# Mutating a nanobody against a bacterial nucleotidyl transferase domain protein

The target is a bacterial polymerase nucleotidyl transferase domain-containing protein.

Target sequence: MSSVLQRRKAQQAELIALGRQFAERAKAALGAVTVWVYGSVARGDFNVWSDVDVLLVAARLPEDPLERFRLLIHLAPPGVEPKGYTEAEFRRFLQQRKAQVLAMLRPRILLVDDLHLEAQLSKAMDARP

Starting nanobody, numbered sequentially along the chain: EVQLQESGGGLVQAGGSLRLSCAASGRISSTWIMGWFRQAPGKEREFVAEILVSIGSTYYADSVKGRFTISRDNAKNTVYLQMNSLKPEDTAVYYCAARDIFSTSYRYWGQGTQVTVSS

The predicted pose of the binder on its target:
Amino acid sequence: MSSVLQRRKAQQAELIALGRQFAERAKAALGAVTVWVYGSVARGDFNVWSDVDVLLVAARLPEDPLERFRLLIHLAPPGVEPKGYTEAEFRRFLQQRKAQVLAMLRPRILLVDDLHLEAQLSKAMDARP
Amino acid sequence: EVQLQESGGGLVQAGGSLRLSCAASGRISSTWIMGWFRQAPGKEREFVAEILVSIGSTYYADSVKGRFTISRDNAKNTVYLQMNSLKPEDTAVYYCAARDIFSTSYRYWGQGTQVTVSS
């Protein structure tokens, strides 16, 4: 029981480390960013083949969806599945309490918060599940 | 203003290797992507490879994955395309190109260098 939990924690840490590599690359390319891990890795119900879902928020991103995707793929190490919003888009989602965004980030693991978005997200979460 | 100049093209037998260089004049910002395109006679220009200057991450067309490698030397403002295991279908004029990561299109283009792969 204890050794199973230790292996699960070690596996999760390896997956989170991929997310941290993404966050480092995003900071190098874009400057100030906020990055979370979400999805199965954040929930703890991942398997060994699970992608690491990461959400990136940056001040600027390409407006064209295909070019935004290509940039995110440049930033993503193998096994990381990135999604990206501009800071303006994300703050608008929180202001509007977009259910899909809030559900996606419950639970979440904060990796970096240069844009100071975690407190605002937590406040939006507290208003309703 | 950025100007790009390719070199290293030539004639090579199938299975051989060539290394293309693209020298950039002017300052290349860390927010730039540098890339290679090619155009065979009678065909549209097609994407080959690109590199994000800030972190060195690369992206390749499926047709060249595993055979071509893009790399950079920031000290020399130069990007390279190492082409291994060349095939006759790689015959084309190869163009170096550059864009800002926020742009939807490559804005700066070199004049091209001919690569010819004989069977």

All structures and binding effects described here are computed, not measured.

## 1. S57H

Ser57, in the binder's CDR2, packs against target His74 and hydrogen-bonds to it, including to its backbone. Predicted affinity after S57H stands far below that of the running best, the starting design. The mutant finds no reliable binding position, probably because a ring cannot reproduce serine's close fit.

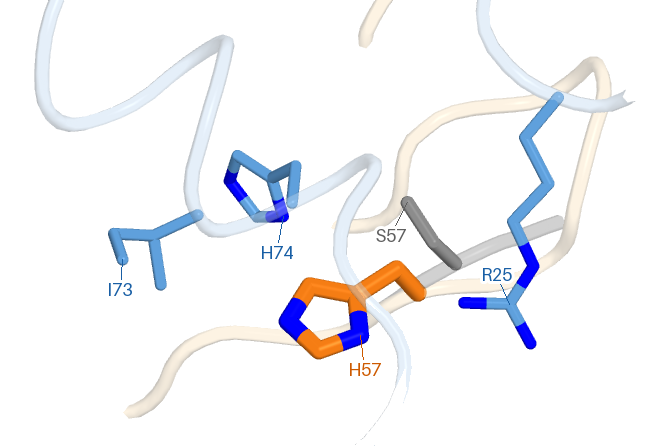
S57H near target Arg25, Ile73 and His74, with the old side chain gray, the new one orange and target residues blue. These views use one predicted model apiece and draw its polar contacts as dashes; only those that persist from model to model count as bonds in the text.

## 2. I55S

Binder Ile55, in CDR2, rests against the target's helical residues Arg25 and Leu75. I55S is predicted to be strongly affinity-lowering. No convincing complex forms, which suggests that small, polar serine cannot replace isoleucine's hydrophobic packing.

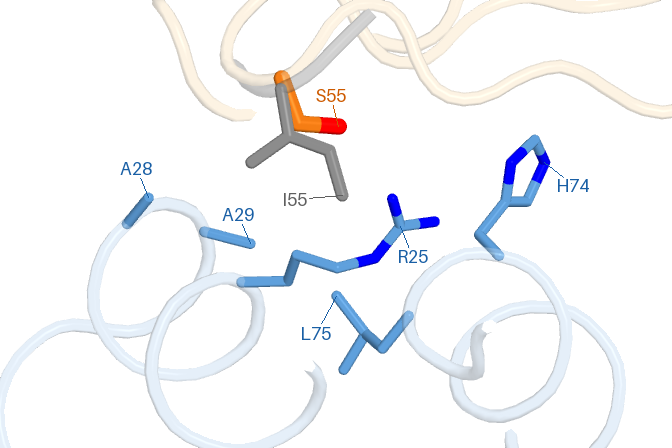
I55S laid onto the earlier design's pose, near target Arg25, Ala29 and Leu75.

## 3. F102G

The binder's CDR3 residue Phe102 lies against target Leu30, Arg60 and Leu61. With F102G, predicted binding is about unchanged, and the mutation is not kept.

Gly102 only grazes target Arg60, Leu61 and Glu63, and the binder shifts. Its Thr31 now meets target Leu30 and its Ser54 hydrogen-bonds to the Ala29 backbone, while its Glu50 approaches the like-charged Glu67. Binder Glu50 and Leu52 lose target His74, and Ile55 loses Arg25. The new position may compensate for the missing ring, so an unchanged outcome need not mean an unused residue.

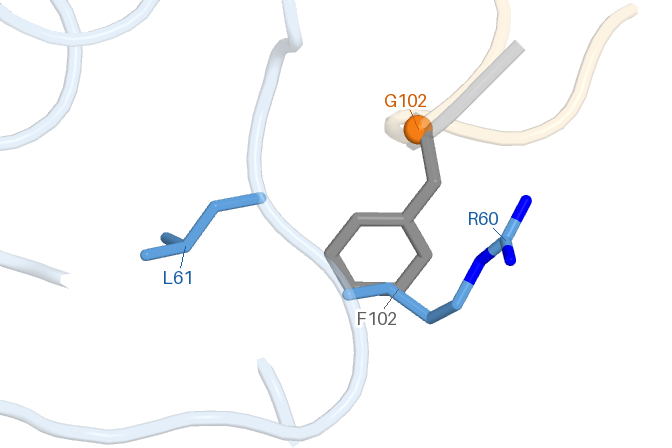
F102G near target Arg60 and Leu61, with the old binder laid onto the new pose.

## 4. R99K

Binder Arg99, in CDR3, forms a salt bridge with target Glu67 but also sits near the positive Arg70. Predicted affinity after R99K stands above that of the running best, and this mutant takes its place. Lys99 keeps the bridge without the close approach to Arg70, so the gain probably comes from reduced repulsion.

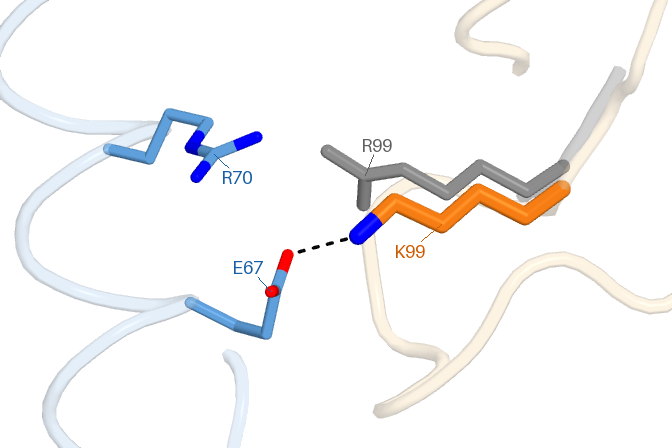
R99K with target Glu67 and Arg70.

## 5. S54K

Ser54, in the binder's CDR2, sits against target Ala29. S54K is predicted to be affinity-lowering. Lysine hydrogen-bonds to the backbone of target Ala28 but gives up the Ala29 packing. A long side chain may suit this spot against the helix less well than a compact one.

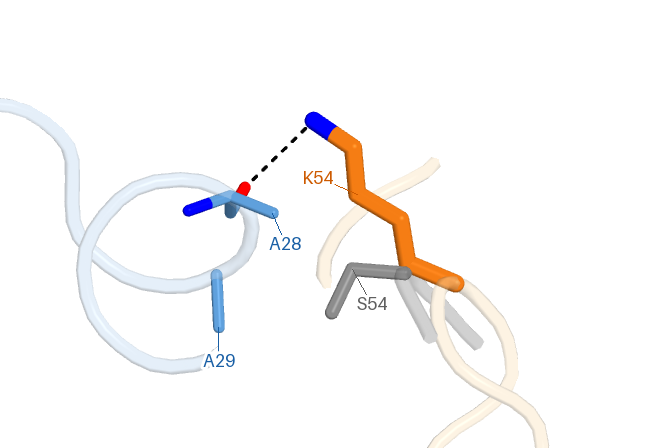
S54K with target Ala28 and Ala29.

## 6. S103N

The binder's CDR3 residue Ser103 only brushes target Glu67. With S103N, predicted binding stays about the same, and serine is retained. Asparagine makes no lasting target contact, so there seems to be little at stake here.

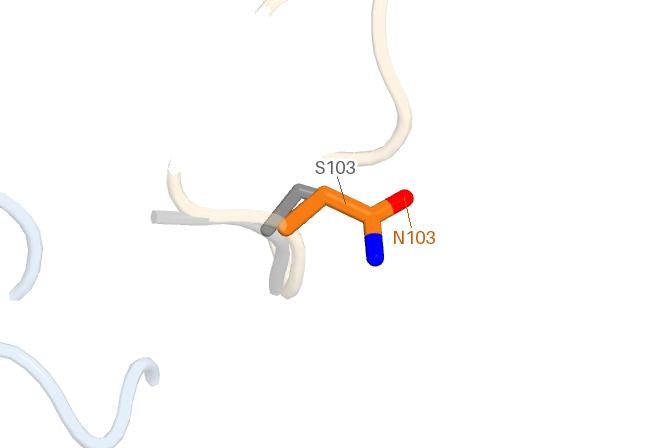
S103N, with no target residue close enough to draw.

## 7. S54M

This mutation replaces the same binder serine that rests on target Ala29. Predicted affinity after S54M falls far below that of the running best. The mutant cannot be placed on the target with confidence. Both charged lysine and nonpolar methionine do worse than serine, pointing to length as the likely problem.

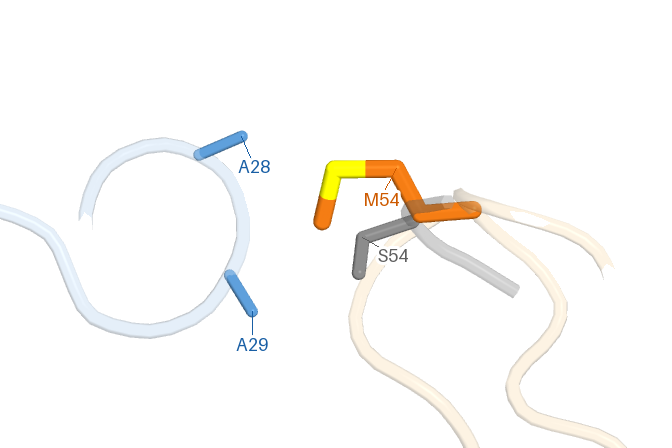
S54M with target Ala28 and Ala29.

## 8. S57F

Binder Ser57 has both packing and hydrogen bonds with target His74. S57F is computed to be strongly affinity-lowering. As with histidine, no dependable complex emerges. Phenylalanine has no hydroxyl to offer and probably crowds the site.

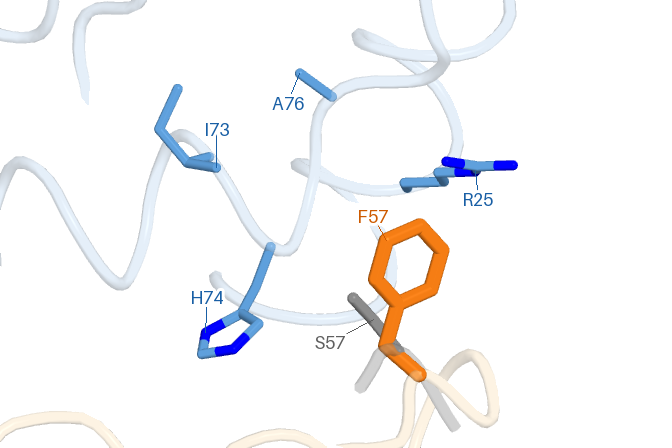
S57F near target Arg25, Ile73, His74 and Ala76.

## 9. T58V

Thr58, in the binder's CDR2, makes only glancing contact with target His74. With T58V, predicted binding holds roughly steady, and threonine stays. The similarly shaped valine touches His74 just as lightly, suggesting that the hydroxyl contributes little.

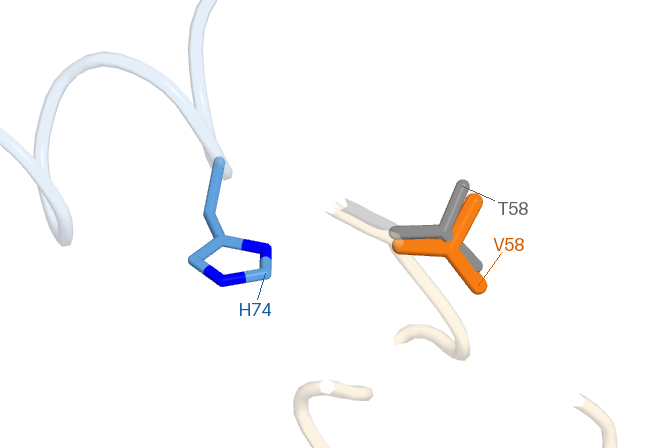
T58V beside target His74.

## 10. T31H

Binder Thr31, in CDR1, just reaches target Ala29. Predicted affinity after T31H stands about level with that of the running best, which is retained. Histidine also only skims Ala29, so the larger side chain apparently adds nothing useful.

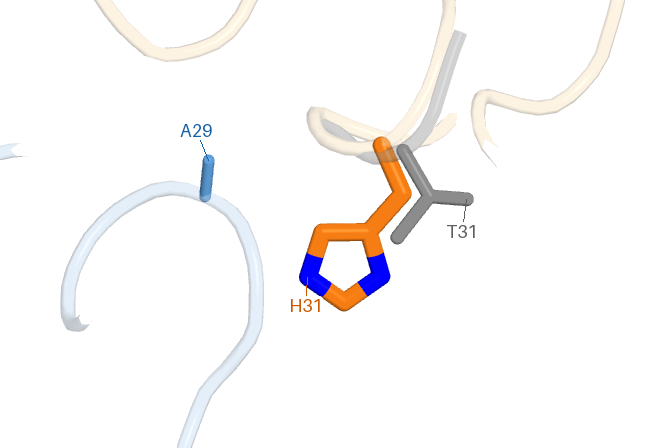
T31H beside target Ala29.

## 11. F102P

In the running best, binder Phe102 still covers target Leu30, Arg60 and Leu61. F102P is predicted to be affinity-lowering.

Proline keeps only the Arg60 contact. Binder Ile101 gains packing against target Ala29 and Leu71, but binder Lys99 moves near the like-charged Arg70. Glycine removed more side chain and was tolerated, so lost packing is unlikely to be the whole explanation. Rigid proline may prevent the adjustment that glycine allows.

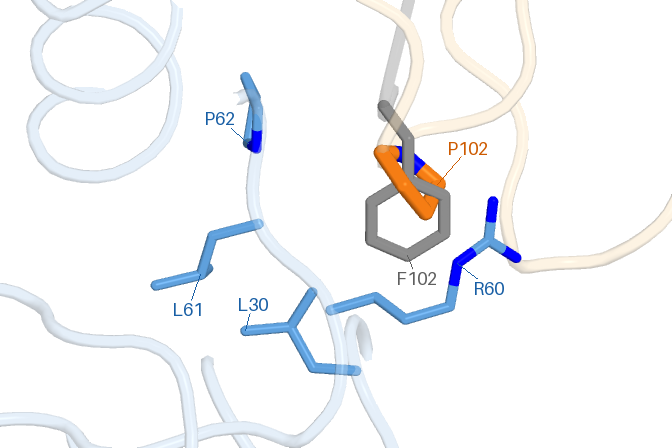
F102P with target Leu30, Arg60, Leu61 and Pro62.

## 12. T31Q

Binder Thr31 has only its faint contact with target Ala29. With T31Q, predicted binding improves, and the mutation joins R99K in the running best. Gln31 hydrogen-bonds to the backbone of Ala29. Its flexible, amide-tipped side chain probably reaches a partner that threonine and histidine miss. Even a target alanine offers a polar contact through its backbone.

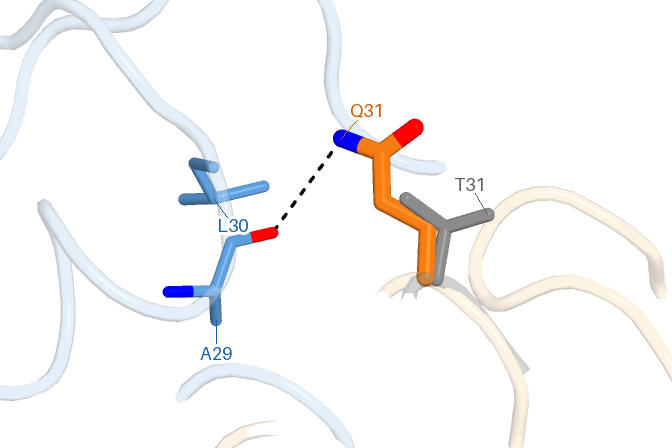
T31Q with target Ala29 and Leu30.

## 13. I33Y

Ile33, in the binder's CDR1, has no consistent contact with the target. Predicted affinity after I33Y stands above that of the running best, so it is carried forward with R99K and T31Q.

Tyr33 packs against target Arg70 and His74, whose flat side-chain groups suit an aromatic ring. Binder Ile101 gains target Leu71, and binder Phe102 trades Leu30 for Pro62. Binder Ser57 loses one backbone hydrogen bond with His74, and binder Tyr59 loses its packing against Arg70. The new contacts appear to outweigh these losses.

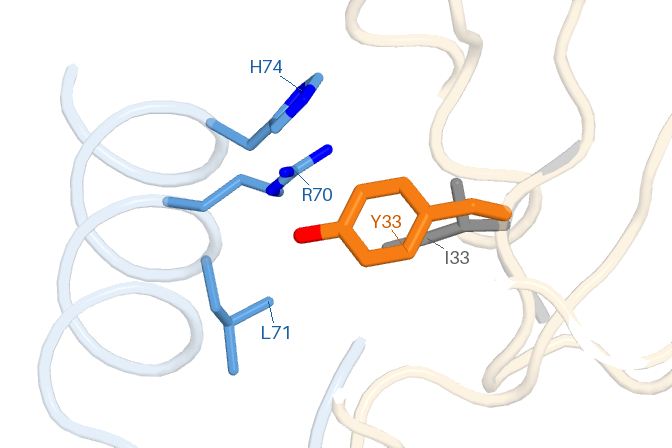
I33Y with target Arg70, Leu71 and His74.

## 14. Y106F

Binder Tyr106, in CDR3, does not steadily engage the target. Y106F is predicted to be roughly affinity-preserving and is not adopted. Phenylalanine comes only into marginal contact with target Arg70, probably too little to matter.

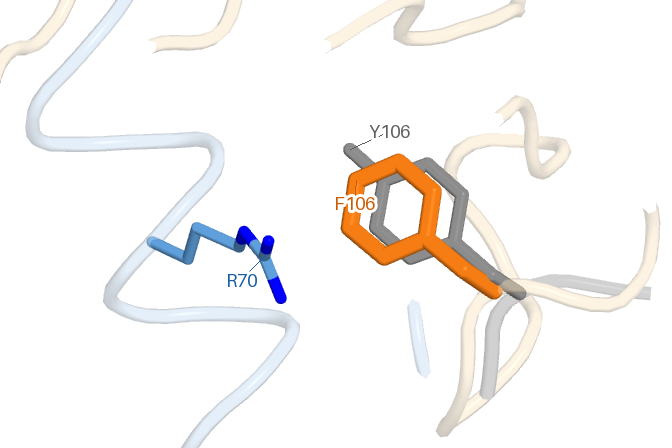
Y106F near target Arg70.

## 15. D100S

Asp100, also in the binder's CDR3, has no regular partner on the target. With D100S, predicted binding is essentially unchanged, and aspartate stays. Serine finds no partner either, so this charge seems unimportant to the interface.

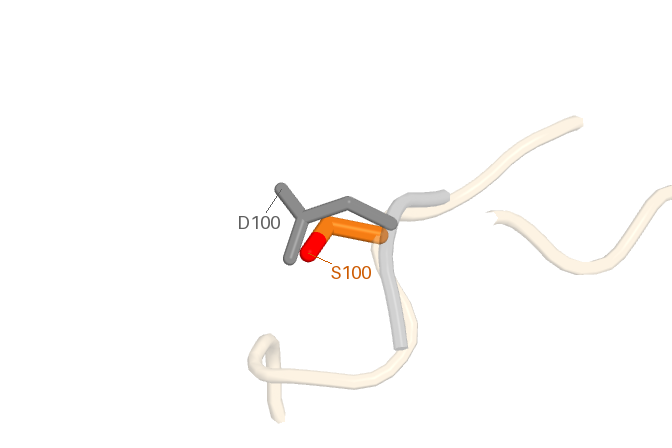
D100S, with no target residue close enough to draw.

## 16. F102Q

Binder Phe102 now lies along the target loop at Arg60, Leu61 and Pro62. Predicted affinity after F102Q stands far below that of the running best. The mutant has no well-defined position on the target. A polar amide may be a poor match for this largely hydrophobic contact, while lacking the backbone freedom that could explain glycine's tolerance in the starting design.

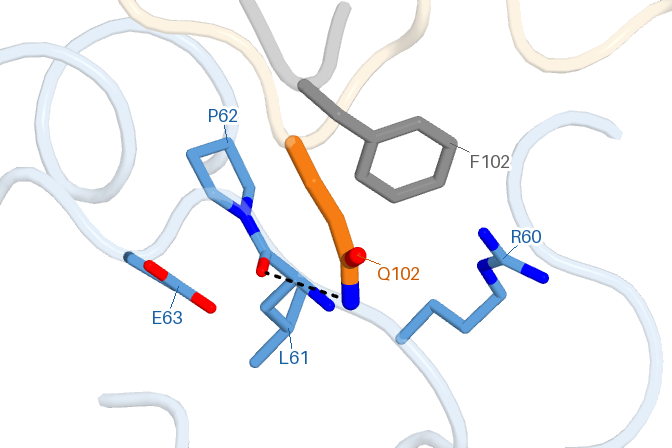
F102Q with target Arg60, Leu61, Pro62 and Glu63.

## 17. S57W

Binder Ser57 still packs against target His74 and hydrogen-bonds to it, including to its backbone. S57W is predicted to be affinity-lowering.

Tryptophan keeps the packing but loses the hydrogen bonds. Binder Glu50 and Leu52 also lose His74. Binder Tyr33 gains a hydrogen bond to His74 but leaves Arg70, and binder Thr104 picks up target Glu67. All three rings tried at position 57 do worse than serine, suggesting a need for a small polar residue. The contacts do not explain why the largest costs least, though it was tried in a later design.

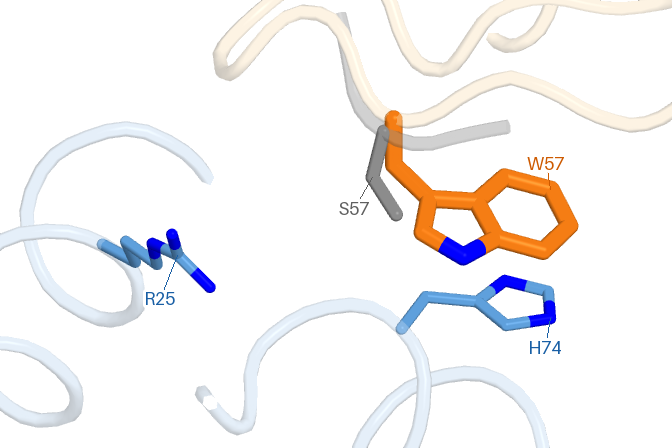
S57W near target Arg25 and His74.

## What this target wants from a binder

The best design carries T31Q, I33Y and R99K. Its interface is modelled with confidence, and it is predicted to bind far better than the starting nanobody.

Final sequence: EVQLQESGGGLVQAGGSLRLSCAASGRISSQWYMGWFRQAPGKEREFVAEILVSIGSTYYADSVKGRFTISRDNAKNTVYLQMNSLKPEDTAVYYCAAKDIFSTSYRYWGQGTQVTVSS

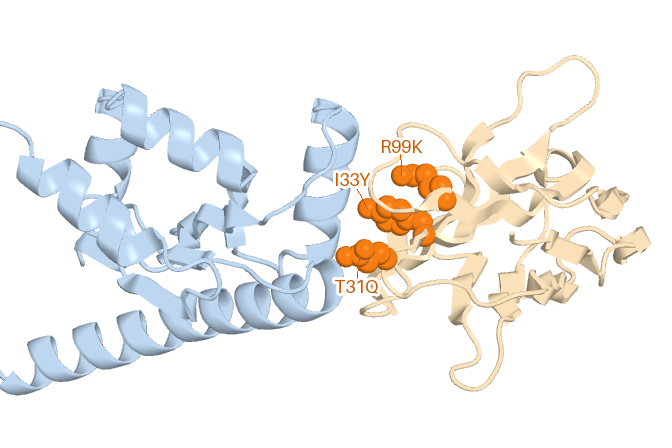
The final complex, with the target pale blue, the binder pale orange and the side chains that differ from the start as orange spheres.

The predictions favor a binder that surrounds target His74. That means a small hydrogen-bonding serine at binder position 57 and an aromatic tyrosine at 33, which also covers target Arg70. Binder Leu52 packs against His74 and binder Glu50 links His74 and Arg70, although neither was varied.

On the target's Arg25–Ala29 helix, they favor hydrophobic isoleucine at binder position 55, which also meets Leu75, compact serine at 54, and glutamine at 31 to reach the Ala29 backbone.

In CDR3, they favor lysine at 99 to pair with target Glu67 while avoiding Arg70. Phenylalanine at 102 suits the target's Arg60–Pro62 loop, though glycine was tolerated with a shifted pose. Binder Ile101 and Thr104, both unvaried, add packing against target Leu71 and Asp64, respectively. Single substitutions at binder positions 58, 100, 103 and 106 made little predicted difference.

The predictions argue against rings at binder position 57, long side chains at 54, serine at 55, proline or glutamine at 102, and positive charge held close to target Arg70.